Nanobody design against a Roseovarius DUF1330 domain-containing protein

Target sequence: MGARAPHTASQPHQRLKKEVSMSTVMLSQITVKDPEKFQDYLGKSKSVAGRYGAELLYAGQVQDVLHGTPVAHRMIVMVRFPDRAALRGWFDDPEYKAIVPLREAASDQVLVAYSDAS

Starting nanobody (numbered sequentially, not by an antibody scheme): QVQLQESGGGLVQAGGSLRLSCAASGRTLGIFGMGWFRQAPGKEREFVAAIFWLINYTKYVDSVKGRFTISRDNSKNTVYLEMNSLKPEDTAVYYCGASNDPAAPLEGPDDYAYWGQGTQVTVSS

Predicted complex (target, then binder):
């Protein structure tokens, strides 16, 4: 994880721990209803998310269920944000809110934020 | 890095058919779509068709709809462009591109990170 070097390095252990514990991964679990609208949504959503430091970690489809109850959605998208405030800023951004009707017309999604283990 | 190799070009009479192939090799796990562009002499590179990896979706320029079909081999990182009812206006060098951005609309050349070297298609009247 690339560290944004803060001006003040008061306590390296606390600064390192805080930086790691503030990293946020958003997992979107997705069923696509309208592929053309979904591709449009992805482009618009990425444009807004880029202003908040979003980084794509992975995108893919269910291949096999190896154990347990089958997943509800077959596509996942994983995005890292620098911290939870960045993710919240994106999700609450008026430009993102404006594309929510497109998101809902294009897909059914569950979006969940996860933090590292701290 | 990804390498793309086109094949299947050639000379064909108007009304005929050709099938182009584009094989991707190297670090292909990060490819989220592929497309075909063409460039006639003195013209800019023109979008022809694209296929998206994550969704079941294809796009075509209007002038080829109903005549061209883009498809993917499910077991390979290879895409095809089936070209039917060819016209002299389809004469061009055809280029294959690949995108590492799942959100790219794939209609512009800037949407593609990798390009093949091209294959010539010539349609005689």
């Amino acid at each position: 994880m690339g560290a944004r070097a803060p001006h003040t390095a008061s306590q390296p252990h606390q600064r390192l721990k805080k930086e790691v514990s503030m990293s946020t991964v958003m997992l979107s679990q997705i069923t696509v209803k309208d592929p053309e609208k979904f591709q449009d949504y992805l482009g618009k959503s990425k444009s807004v998310a880029g202003r908040y430091g979003a980084e794509l970690l992975y995108a893919g489809q269910v291949q096999d269920v190896l154990h347990g109850t089958p997943v509800a959605h077959r596509m996942i998208v994983m995005v890292r944000f620098p911290d939870r405030a960045a993710l919240r800023g994106w999700f609450d951004d008026p430009e993102y809110k404006a594309i929510v009707p497109l998101r809902e017309a294009a897909s059914d999604q569950v979006l969940v934020a996860y933090s590292d283990a701290s | 890095q990804v390498q793309l190799q086109e094949s299947g070009g050639g000379l064909v009479q108007a009304g005929g058919s050709l099938r182009l192939s584009c094989a991707a090799s190297g670090r292909t796990l990060g490819i989220f779509g592929m497309g075909w562009f063409r460039q006639a002499p003195g013209k800019e590179r023109e979008f022809v068709a694209a296929i998206f990896w994550l969704i079941n979706y294809t796009k075509y320029v209007d002038s080829v709809k109903g005549r061209f079909t883009i498809s993917r081999d499910n077991s390979k990182n290879t895409v095809y462009l089936e070209m039917n009812s060819l016209k002299p206006e389809d004469t061009a060098v055809y280029y294959c591109g690949a995108s590492n951005d799942p959100a790219a609309p794939l209609e512009g050349p800037d949407d593609y990170a990798y390009w093949g070297q091209g294959t010539q298609v010539t349609v005689s009247s």

All structures and binding outcomes here are computed predictions, and none comes from an experiment.

Mutant 1. D101Q/A103W leaves the nanobody a weaker predicted binder than the starting sequence, which remains the working design. In CDR3, D101 forms a salt bridge with target K46, whereas neutral Q101 has no lasting contact. W103 lies against target L42 and K46 as the alanine does, but binder positions 102 and 103 both lose their backbone hydrogen bonds to target Q39. These polar losses along the target helix may explain the drop, though neither swap is tested alone.

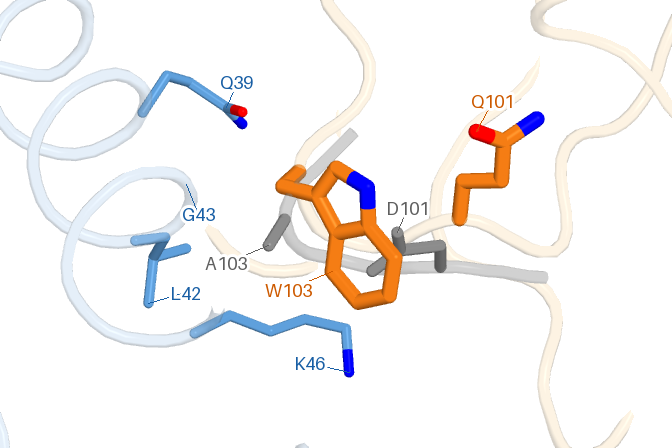
D101Q/A103W beside target Q39, L42, G43 and K46, with old side chains in gray, new ones in orange and target residues in blue. Only one of the repeated predictions is pictured each time, with dashes for its possible hydrogen bonds; some don't hold up in repeat predictions, and the text doesn't count them.

Mutant 2. A104I/A113D against the working design: the predicted advantage goes to the working design. Both swaps are in CDR3. Position 104 hydrogen-bonds to target Q39 through its backbone, and isoleucine preserves that bond. Position 113 has no stable contact as either alanine or aspartate. The contacts do not explain this result.

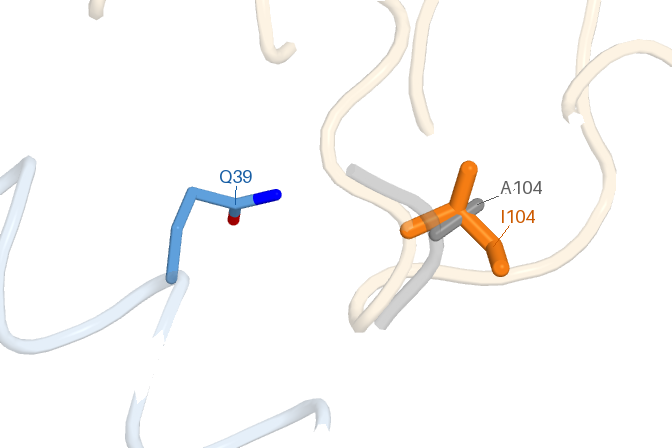
A104I beside target Q39.

Mutant 3. Carrying L54G/Y57F, the nanobody is expected to attach less firmly. In CDR2, G54 retains the backbone hydrogen bond to target Q61 but has no side chain to replace the leucine lying on target A59 and G60. F57 keeps the tyrosine's contacts with target P35 and E36 and adds Q39, while binder I55 slips off target P35 and Q39. Reduced packing across the loop is a plausible cause, although the missing tyrosine hydroxyl could also matter.

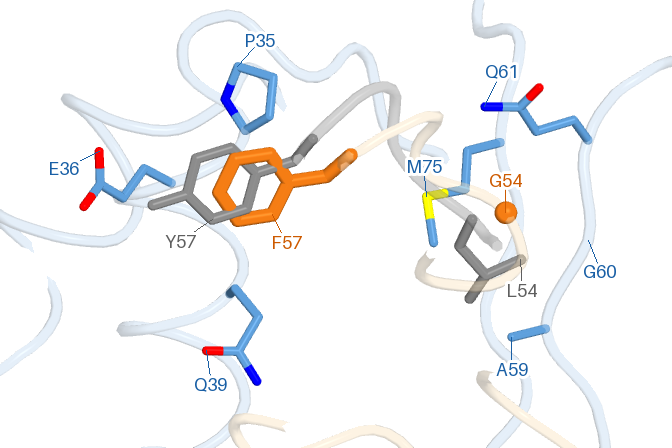
L54G/Y57F among target P35, E36, Q39, A59, G60, Q61 and M75.

Mutant 4. The Y57V/A103G mutant is predicted to lose much of its affinity. The model cannot place it reliably, so there are no new contacts to read. In the working design, Y57 covers target P35 and E36, and A103 meets target L42 and K46. Shrinking both side chains may take too much support from the helix at once.

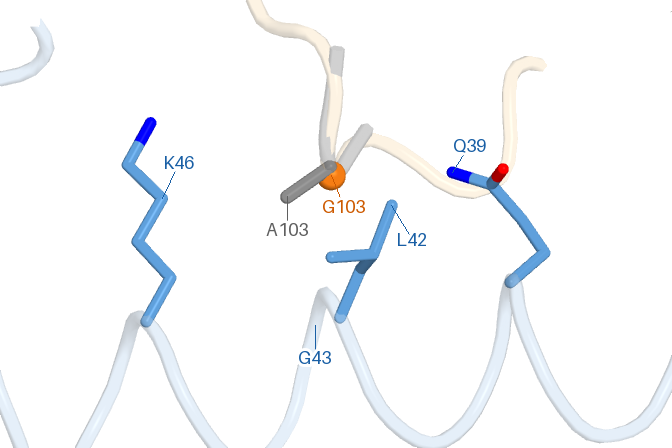
A103G overlaid on the working design's pose, with target Q39, L42, G43 and K46.

Mutant 5. F52Y/A103P makes for a far weaker predicted binder, with no trustworthy bound arrangement. Binder F52 in CDR2 rests against target Q39, and tyrosine adds a hydroxyl to that ring. Proline at binder position 103 restricts the backbone and removes its amide hydrogen, which could disrupt that position's hydrogen bond to target Q39. Either swap may be responsible.

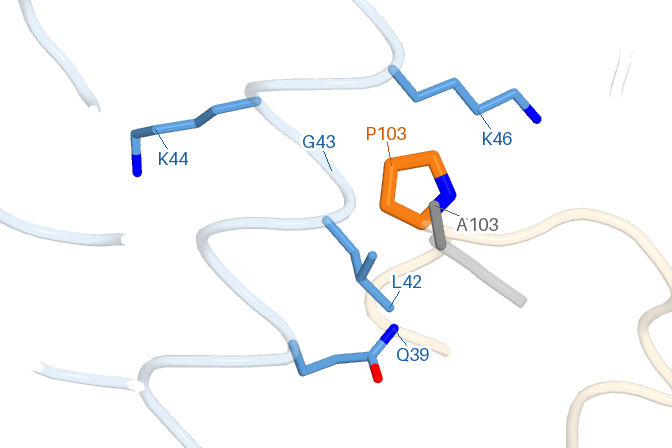
A103P overlaid on the working design's pose, with target Q39, L42, G43, K44 and K46.

Mutant 6. F32Y/A113D versus the working design: predicted binding favors the mutant. In CDR1, Y32 preserves the ring's packing against target L56 and A59 and adds a hydrogen bond to the backbone of A59. Tyrosine suits a strand that offers both nonpolar side chains and an available backbone partner. Binder D113 still makes no steady contact, and binder I55 loses touch with target Q39. The new bond is the likeliest explanation, though it is not isolated. Both swaps enter the working design.

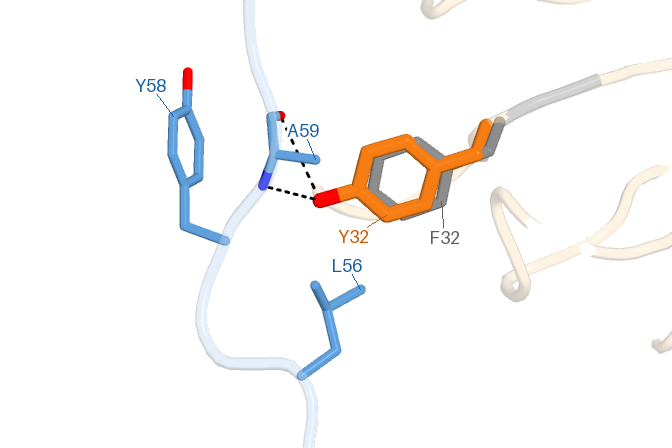
F32Y beside target L56, Y58 and A59.

Mutant 7. With N56W/Y57R in CDR2, the nanobody is modelled as holding the target less tightly. Binder N56 only grazes target P35, and the larger W56 finds no regular partner. R57 hydrogen-bonds to target Q39 but gives up the tyrosine's packing on target P35 and E36. CDR3 also loses packing against target K46 and the bond from its P102 backbone to target Q39. The new polar contact apparently cannot make up for these losses.

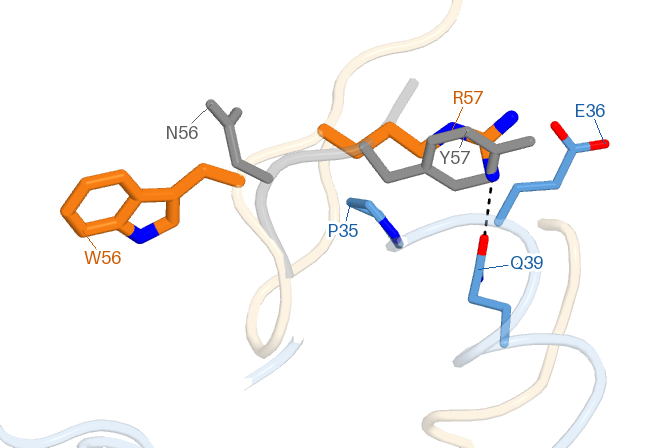
N56W/Y57R near target P35, E36 and Q39.

Mutant 8. The Y32F/Y57E mutant shows a large loss of predicted affinity. Returning to F32 removes the hydrogen bond to the backbone of target A59. E57 still touches target P35 but leaves E36, perhaps because the two negative charges repel, and binder A103 comes away from target K46. Both swaps may contribute.

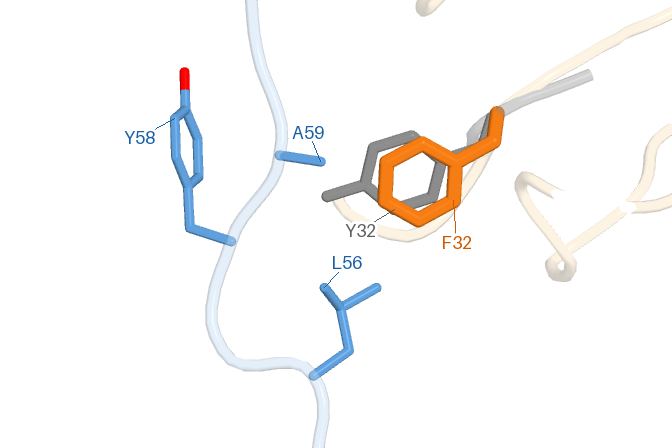
Y32F beside target L56, Y58 and A59.

Mutant 9. Y32G/P102G leaves a much weaker binder in the prediction. G32 loses the tyrosine's packing and hydrogen bond, while G102 keeps its backbone bond to target Q39 but no longer reaches target L56. Binder L54 also leaves target G60, and binder A104 loses its bond to target Q39, although binder I55 gains target M75. Uncovering the nonpolar strand surface probably costs binding, and the glycines may also loosen their loops.

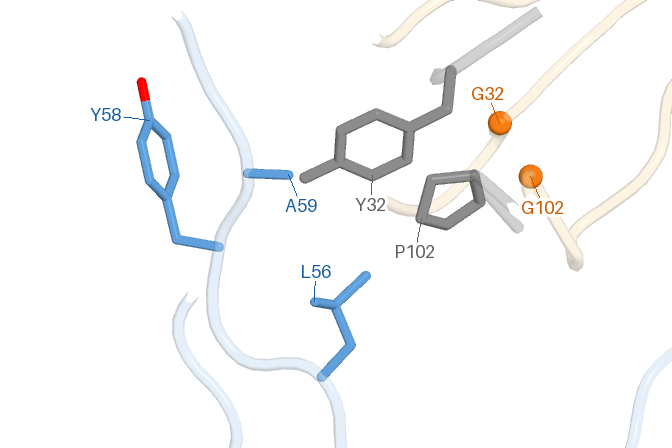
Y32G/P102G near target L56, Y58 and A59.

Mutant 10. M34A/I55H compared with the working design: the mutant has the advantage in computed binding. In CDR2, I55 lies against target P35 and F38. H55 keeps F38, trades P35 for target M75 and hydrogen-bonds to target Q39, so its ring may help by combining packing with a polar contact. Binder position 34 in CDR1 has no persistent contact before or after, but an indirect effect cannot be excluded. Both swaps are carried forward.

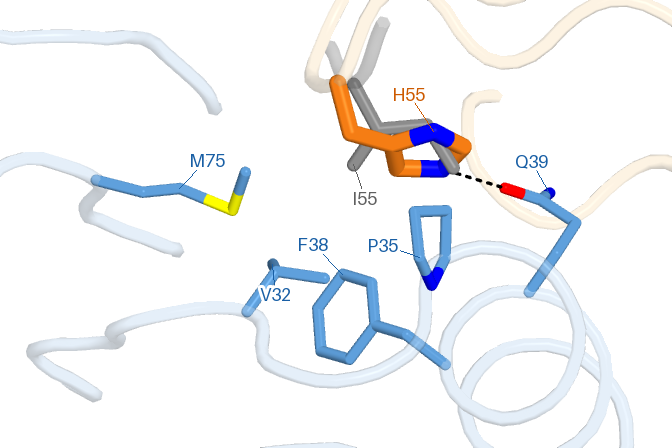
I55H among target V32, P35, F38, Q39 and M75.

Mutant 11. Bearing A103F/D111E in CDR3, the nanobody is predicted to attach less securely. F103 keeps the alanine's contacts with target L42 and K46 and extends to target L56 and V77. Binder H55 gains target P35 and binder Y57 gains target Q39, while position 111 has no stable contact either way. The only visible loss is the packing of binder D101 against target K46, so the contacts give no clear reason for the decline.

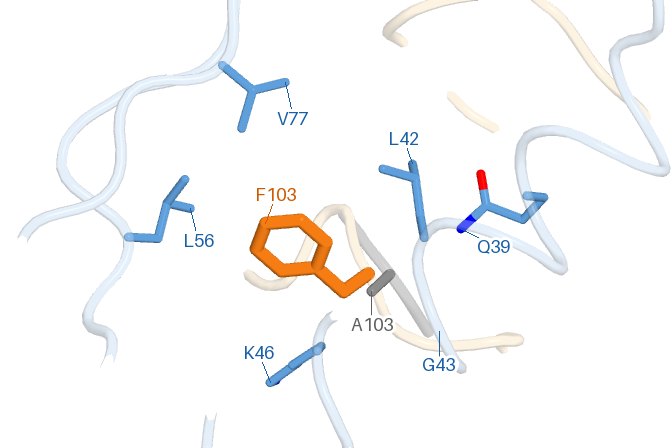
A103F among target Q39, L42, G43, K46, L56 and V77.

Mutant 12. The Y32M/F52L/Y57N/A104T mutant is expected to lose affinity heavily, and no dependable complex emerges. The binder gives up the rings of Y32 on target L56 and A59, F52 on target Q39, and Y57 on target P35 and E36. It also gains a branched side chain at 104, whose backbone bonds to target Q39 in the working design. Losing so much aromatic surface is a reasonable explanation, but the effects cannot be separated.

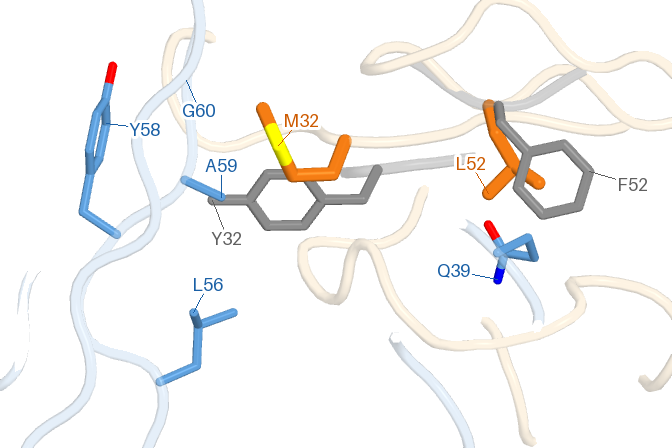
Y32M/F52L with target Q39, L56, Y58, A59 and G60.

Mutant 13. F52T/H55W yields a weaker predicted binder. W55 spreads over target V32, P35, F38, Q39, L42 and M75, and hydrogen-bonds to the backbone of P35 in place of the histidine's bond to Q39. However, the short T52 only brushes target Q39, and binder P102 loses its backbone bond to that residue. A poorer hold on target Q39 may outweigh the broader packing.

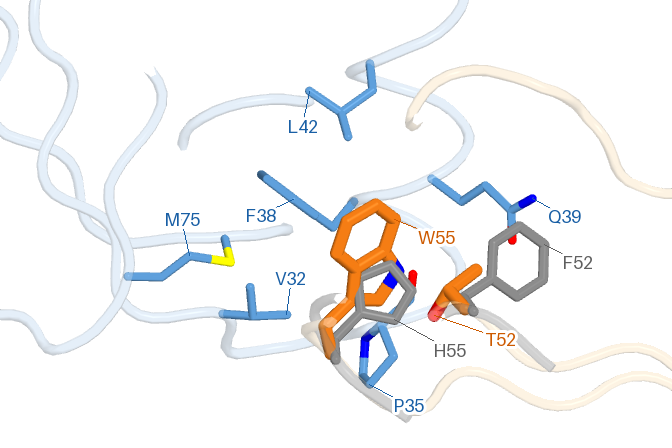
F52T/H55W among target V32, P35, F38, Q39, L42 and M75.

Mutant 14. H55K/A103K against the working design: predicted binding favors the working design by a wide margin. The mutant's placement is too uncertain to show contacts. Judging from the old ones, K55 would bring a charge up to nonpolar target F38 and M75, and K103 would sit by target L42 and positively charged K46. Charge burial and repulsion are both possible causes.

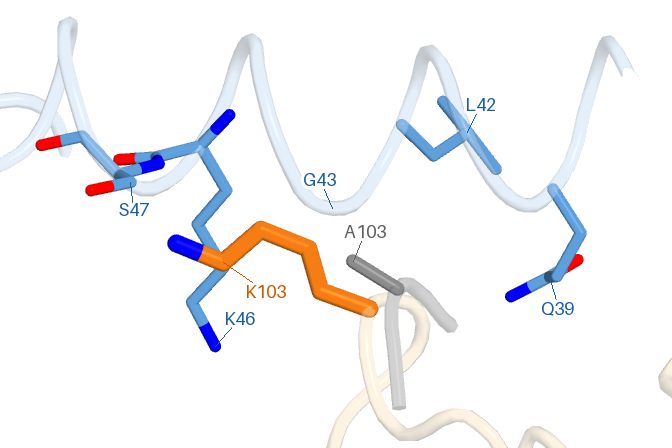
A103K overlaid on the working design's pose, with target Q39, L42, G43, K46 and S47.

Mutant 15. Carrying Y32H/H55I, the nanobody is expected to hold on far less firmly. H32 still touches target A59 but loses both the bond to its backbone and the contact with target L56. I55 lies against target P35, F38 and M75 but cannot supply the histidine's hydrogen bond to target Q39. The two missing bonds and the poorer cover of the strand may together account for the fall.

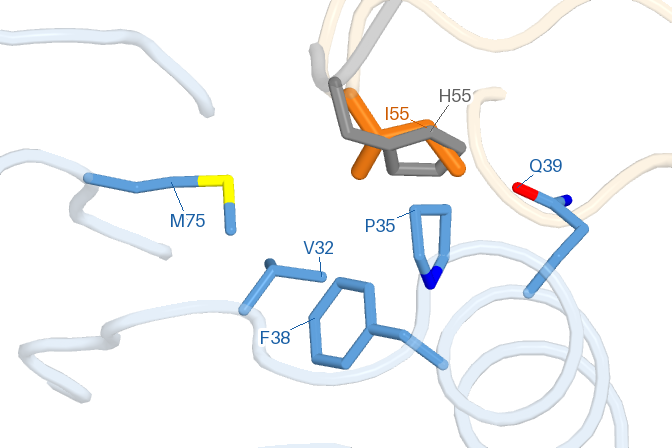
H55I among target V32, P35, F38, Q39 and M75.

Mutant 16. The H55F/P102F/A103F/D111E mutant gains predicted affinity and becomes the working design. F55 gives up target M75 and the hydrogen bond to Q39, but nestles against target V32, P35, F38, Q39 and L42. F102 loses the proline's backbone bond to target Q39 and spans target L42, L56, A59 and V77. F103 meets target L42, K46 and L56, while E111 has no steady partner. As in mutant 11, binder Y57 gains target Q39 and binder D101 stops packing against target K46. That mutant carries A103F/D111E alone and fares worse, so adding H55F/P102F accounts for the turnaround, probably by filling nonpolar space between helix and strands. The share of each swap in that pair is unknown.

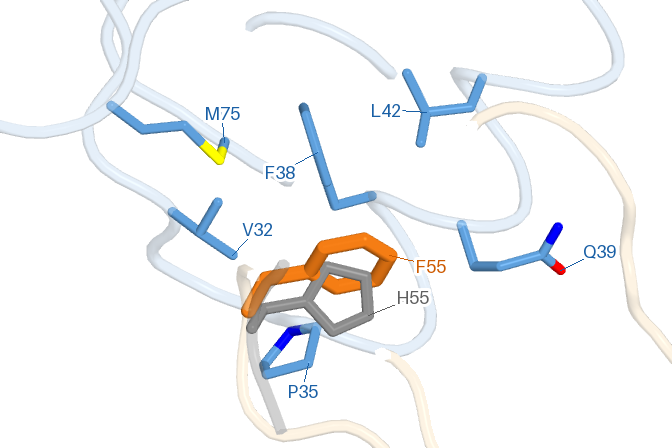
H55F among target V32, P35, F38, Q39, L42 and M75.

Mutant 16 is the best design overall, differing from the start by F32Y/M34A/I55F/P102F/A103F/D111E/A113D. Its predicted binding is far better than that of the starting nanobody, and its interface is modelled with confidence.

Final sequence: QVQLQESGGGLVQAGGSLRLSCAASGRTLGIYGAGWFRQAPGKEREFVAAIFWLFNYTKYVDSVKGRFTISRDNSKNTVYLEMNSLKPEDTAVYYCGASNDFFAPLEGPDEYDYWGQGTQVTVSS

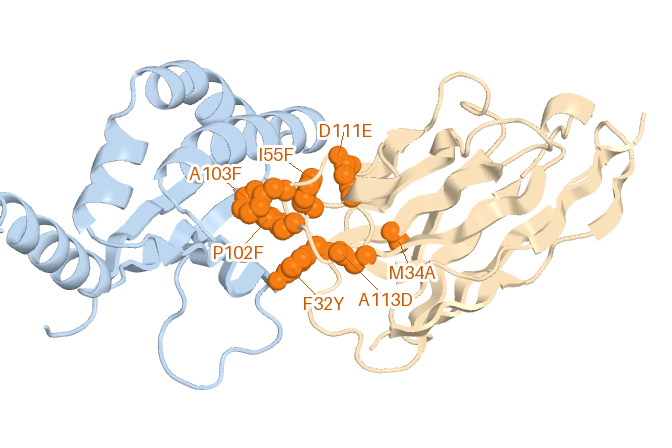
The final complex, with the target in pale blue, the binder in pale orange and side chains that differ from the start as orange spheres.

Against this target, the predictions favor aromatic packing across the helix and neighboring strands, supported by a few polar contacts. Phenylalanines at binder positions 55, 102 and 103 work as a set, covering target V32, F38, L42, L56 and V77. Along the strands, the favored binder residues are tyrosine at 32, which packs and bonds to the backbone of target A59, and leucine at 54, whose backbone bonds to target Q61. On the helix, the rings of binder F52 and Y57 cover target P35, E36 and Q39 between them, binder K59 hydrogen-bonds to target Q39, and acidic binder D101 keeps its salt bridge with target K46.

The predictions disfavor combinations that shrink binder positions 32, 52, 54 or 57, neutralize 101, put charge at 55, 57 or 103, or place glycine at 102 or 103 or proline at 103. These cautions come from grouped swaps, so each is tentative on its own. Added bulk does not guarantee better predicted binding either: a large ring at 103 appears in an improved design only alongside the phenylalanines at 55 and 102.